A tyrosine on a loop of the target, an HTH HARE-type domain-containing protein from a marine sediment metagenome, lay against the first helix of a 94-residue minibinder. The binder's three strands faced a helical patch nearby. Every structure and every change in binding described here was computed by modelling, and none was measured at the bench.

Target sequence: MPEEIKEQIYEFLKKNKNKDFSIIKLRNELEELGMKSCYQTILKWAAILSAEPNNNIETKDYGSIKIISYVGGD

Starting binder: GPRYYSEELIRAYEEAIAELAERDPEFAEELRRELEYLRRHPPRGARVQVEEFDGRLYVHVFVYDADGREFLVAEEEVESEEEARRIYERLIAQ

The two are predicted to dock like this:
């Protein structure tokens, strides 16, 4: 289910708070956990999560490299 | 050998590395090693992937190194598969 992947991305980033991931690195990490998805799906859900209020998701876009993280205090 | 790497890709690595150097030095070093590898080793091959999300088409061009590691070298939203093919042909003609 599409929103199942969205939640899996969110929970993974939250579990790895304050660690940066490129979209490709994030895809590879999720795949190792058995959560296969393609580059565009992960990119779009990450952007949606970042735009939703109170998610604590930050993104940085350097063009070919896009960085995403869950940012929060300890 | 043939070049799949644009100045934009190199600049993206350099900008990300510079910004991450204090906040996430371990990941910055990982990116630095990737950049060094890309500069020393021509890509082994390239793959074009056309993906759809929410009714829109996107083209991604990946290159692979000798170890099979994937690097994104181009990304663009397109309106058709024909446009995606033209983007691919432009990139590999370099």

Replacements always refer to the binder, and each mutant was built on and compared with the incumbent, the best design so far.

The first mutant, L20E with E75L, was predicted to bind far more weakly. In helix 1, L20 had rested on the target's D20, while E75 in strand 3 had hydrogen-bonded to the target's Y39. The mutant had no reliable pose, but a carboxylate beside an aspartate and a leucine unable to hydrogen-bond are both plausible liabilities.

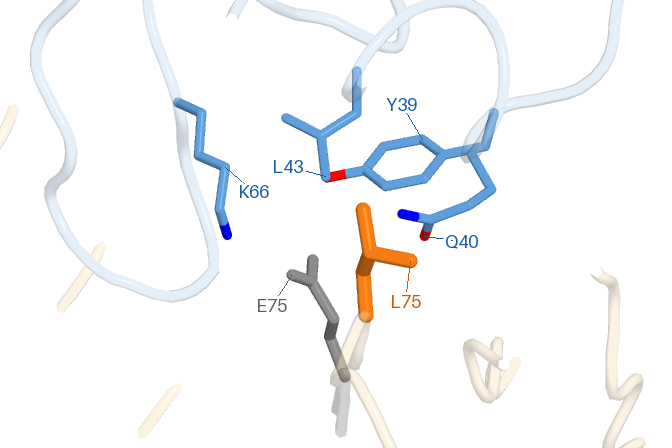
E75L, with the mutant laid onto the earlier pose, near target Y39, Q40, L43 and K66; old side chains are gray, new ones orange and target residues blue. Only one of the repeated predictions is pictured each time, with dashes for its possible hydrogen bonds; the text follows the consensus of the predictions, so the two can differ.

R23K with E51S underperformed in silico. The loop arginine had formed a salt bridge with target D20 and a hydrogen bond to S69; lysine kept only its unfavorable proximity to target K60. In strand 1, serine still touched target Q40 but lacked the glutamate's bond to that residue's backbone and its contact with C38. Either loss could have mattered.

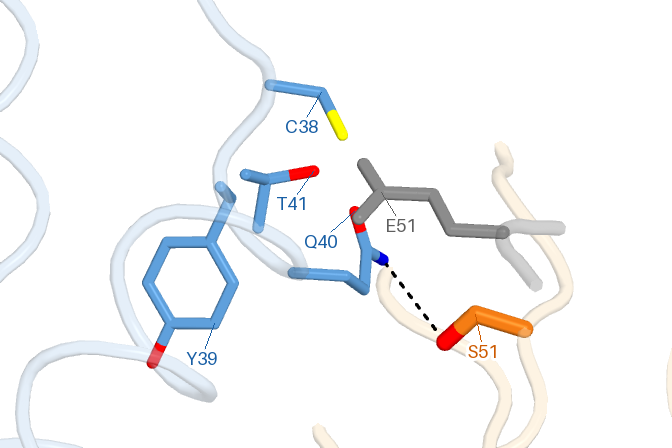
E51S beside target C38, Y39, Q40 and T41.

Computed binding went down with F62A in strand 2. The phenylalanine had lain against target I24 and Y39, which alanine did not reach, suggesting that this nonpolar patch benefits from a bulky cover.

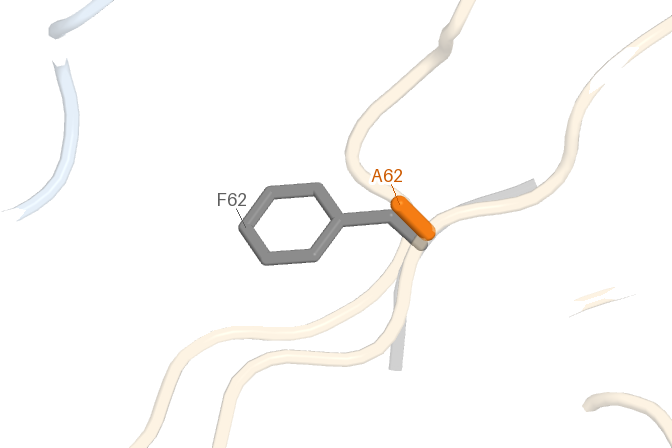
F62A, with the old binder laid onto the new pose and no target residue close enough to draw.

F53M with L72F ranked lower. In strand 1, F53 had nestled against target T41, K44 and W45, whereas the flexible methionine made no lasting contact. Phenylalanine at 72, in strand 3, added target I24 to the leucine's contact with Y39, a gain perhaps outweighed by the loss at 53.

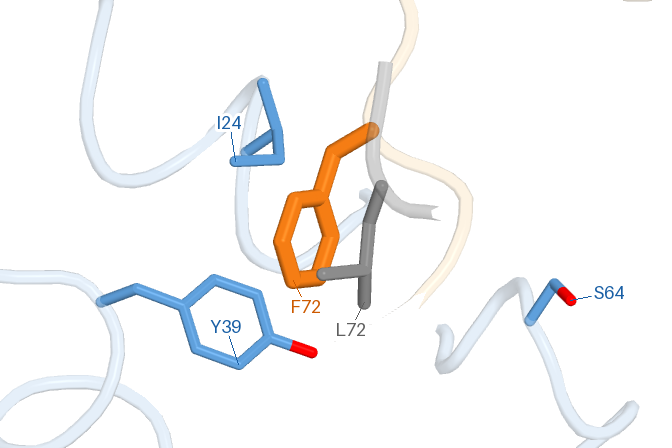
L72F with target I24, Y39 and S64.

A12S with H60D was predicted to bind more tightly and became the incumbent. In helix 1, serine retained the alanine's packing on target Y62 and I65 and added hydrogen bonds to the backbone of Y62 and S64. In strand 2, aspartate preserved the histidine's contact with target Y39 and its hydrogen bond to Q40. A small hydroxyl satisfying a loop's exposed backbone is an attractive explanation, though neither replacement was tested alone.

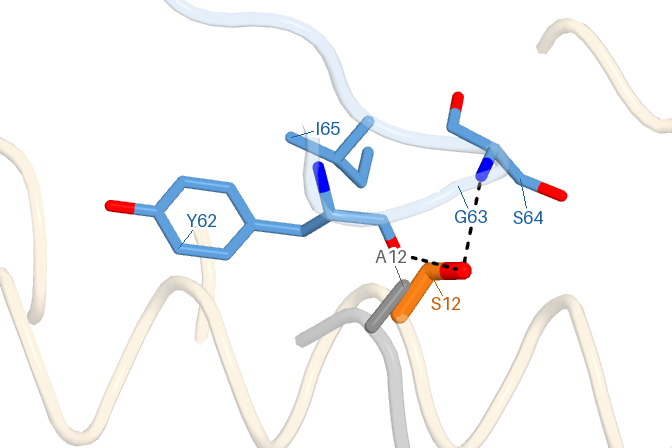
A12S against target Y62, G63, S64 and I65.

S12T with D60Y was expected to reduce affinity sharply. Threonine still bonded to the backbone of target Y62 but lost S64, possibly because of its extra methyl group. Tyrosine at 60 kept the aspartate's partners and also packed on target Q40, while the binder's E51 lost its bonds to the target backbone. Both positions may have had little room to spare.

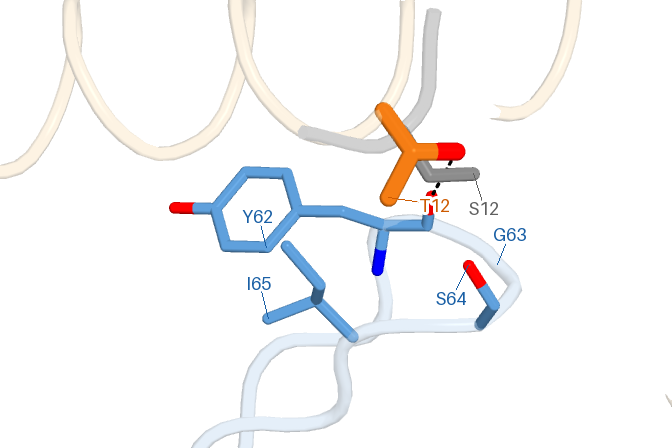
S12T against target Y62, G63, S64 and I65.

With L20Y, computed binding fell steeply. Where leucine had touched only target D20, tyrosine hydrogen-bonded to D20 and K60 and packed on Y62 and I67. However, the binder's R23 lost its salt bridge to D20, so the added contacts may have come at a neighbor's expense.

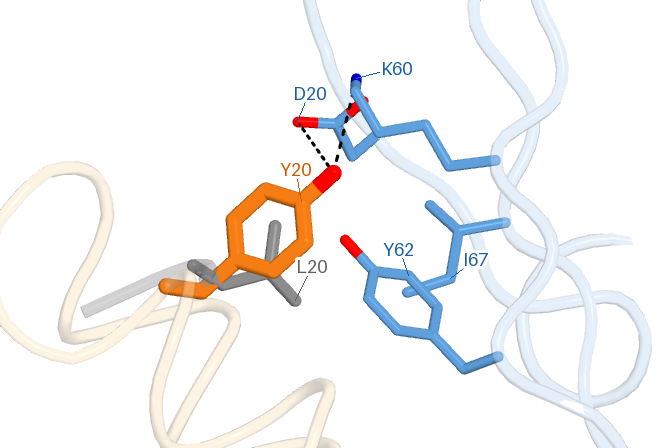
L20Y among target D20, K60, Y62 and I67.

E19M with E51P ranked far lower. E19, in helix 1, had hydrogen-bonded to target Y62, and E51 to the backbone of target Q40 and T41. No dependable pose emerged. Both replacements removed a carboxylate, and proline, lacking an amide hydrogen, may also have disrupted strand 1.

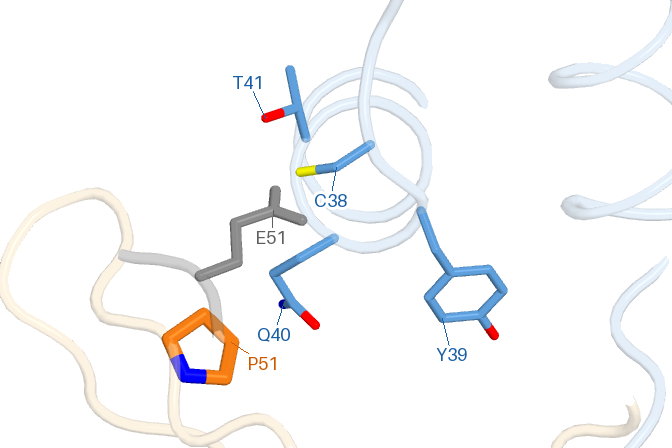
E51P beside target C38, Y39, Q40 and T41.

E19D left predicted binding about the same, and the incumbent stayed. Aspartate maintained the hydrogen bond to target Y62 and formed a salt bridge with K60, so either acid seemed to serve.

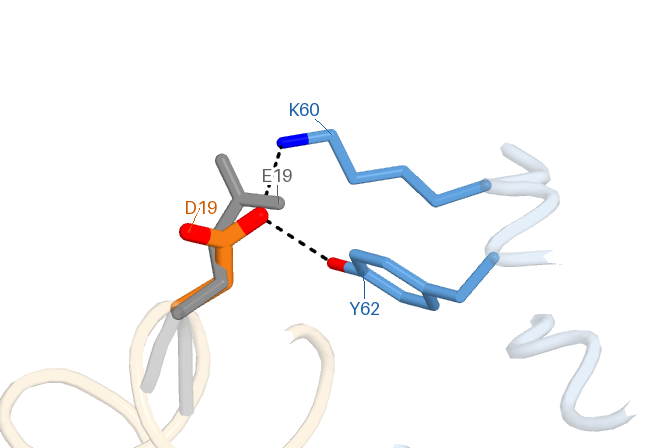
E19D with target K60 and Y62.

E75D outperformed the incumbent in silico and was carried forward. The glutamate had by then been touching target Y39, hydrogen-bonding to Q40 and pairing with K66; aspartate kept just the bond to Q40. These contacts do not explain the gain, though a shorter side chain has less flexibility to lose on binding.

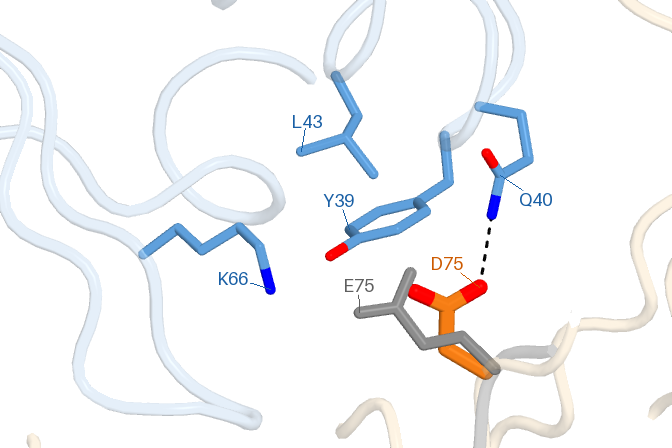
E75D near target Y39, Q40, L43 and K66.

E8K with Q49R ranked about level with the incumbent and was not kept. In helix 1, lysine gave up the glutamate's hydrogen bonds to target S64 and touched only G63. In strand 1, arginine lost the glutamine's faint contact with target C38. Neither original contact appeared essential.

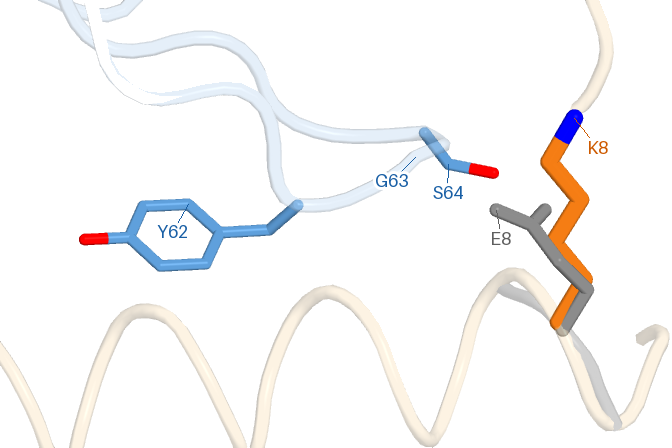
E8K near target Y62, G63 and S64.

E8Q with Y58E was predicted to bind much more weakly. Glutamine only grazed target G63 and S64. In strand 2, glutamate traded the tyrosine's packing on target K44 for a salt bridge, and the binder's D75 lost its bond to Q40. Since position 8 had tolerated lysine, the missing ring is the likelier cause: a lysine's long hydrocarbon stem can be a useful packing surface.

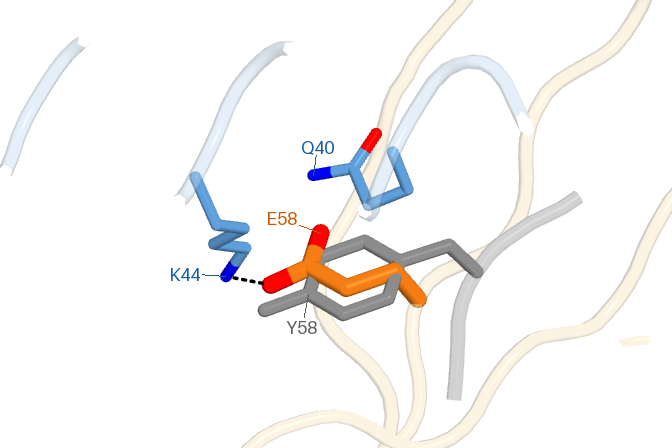
Y58E with target Q40 and K44.

F27H with F62T underperformed badly in silico. In helix 2, F27 had spread across target D20, F21, S22, K25 and I67, whereas the smaller, more polar histidine merely brushed D20 and I67. Threonine at 62 lost the phenylalanine's already light contacts with target I24, R27 and Y39. Removing two hydrophobic rings probably left too little buried surface.

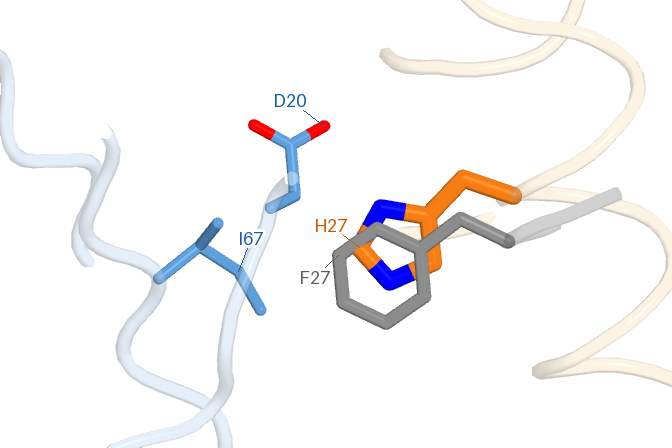
F27H near target D20 and I67, with the old binder laid onto the new pose.

D24E with F62L was expected to reduce affinity greatly. The longer loop acid remained near the like charge of target D20 and now pressed against it, while leucine at 62 only skimmed target I24. Repulsion may have contributed, as may the loss of a ring that also helped pack the binder itself.

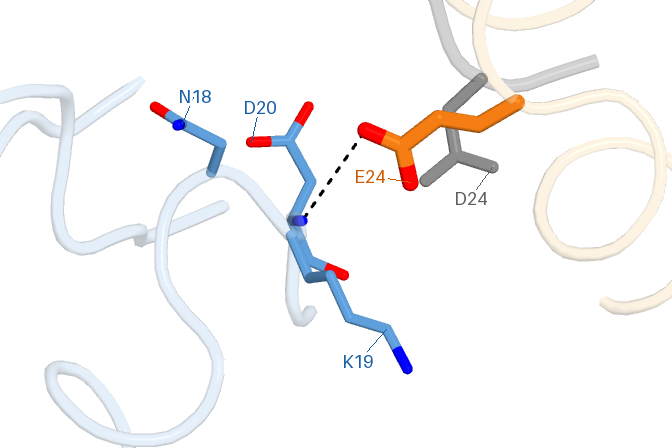
D24E near target N18, K19 and D20.

S6P with L20Y ranked higher and became the incumbent. Neither serine nor proline at loop position 6 made steady contact with the target. Tyrosine again extended the leucine's reach to target Y62 and I67, but this time without hydrogen bonds to D20 and K60. The binder's R23 kept its bridge to D20 and gained target E58 and S69. Because L20Y had fared poorly before, its value apparently depended on context, perhaps on the proline stiffening the approach to helix 1 or on the intervening E75D.

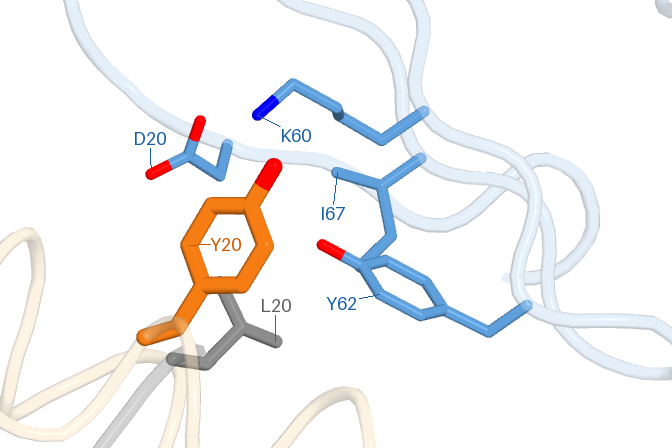
L20Y among target D20, K60, Y62 and I67.

L9E sent computed binding far down. The helix 1 leucine had packed on target S64, but glutamate scarcely met S64 and I65. The pose shifted, and the binder's R23 lost both salt bridges and its hydrogen bond. A charge here may have unseated the helix.

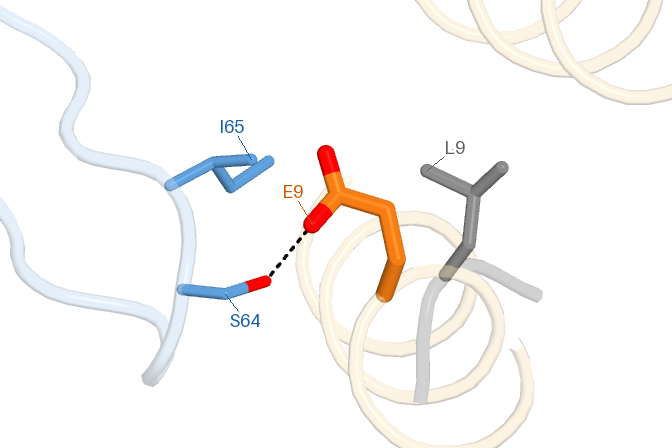
L9E near target S64 and I65.

The best design therefore carried S6P, A12S, L20Y, H60D and E75D. It ranked far higher than the start, with a confidently predicted interface.

Final binder: GPRYYPEELIRSYEEAIAEYAERDPEFAEELRRELEYLRRHPPRGARVQVEEFDGRLYVDVFVYDADGREFLVADEEVESEEEARRIYERLIAQ

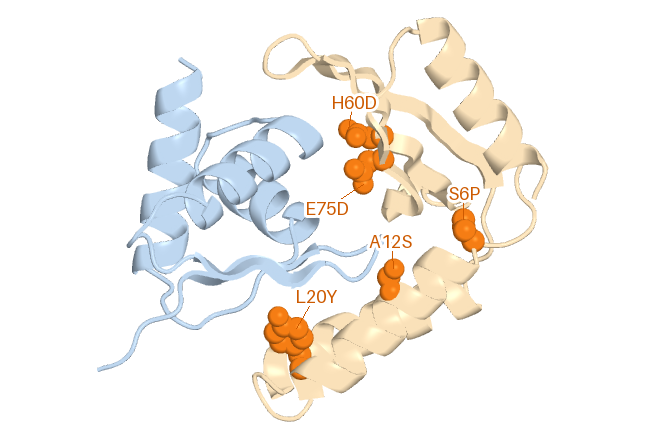
The final complex, with the target pale blue, the binder pale orange and side chains that differ from the start as orange spheres.

The predictions favor a binder that holds the target's Y62–I65 loop with a leucine at 9, a small hydroxyl at 12 and an acid at 19 beside target Y62 and K60. Around target D20, they favor arginine at 23, phenylalanine at 27 and, only in a suitable context, tyrosine at 20. On the strands, they favor aromatic rings at 53 and 58 against target K44, glutamate at 51 and short acids at 60 and 75 for target Q40, and phenylalanine at 62, although its direct contacts had faded by the end. Many of these preferences rest on paired replacements and remain tentative. The changes to avoid appear to be a charge at 9, extra bulk at 12 or 60, proline in strand 1, acids crowding target D20, and the loss of interface phenylalanines or tyrosines, even in exchange for a salt bridge.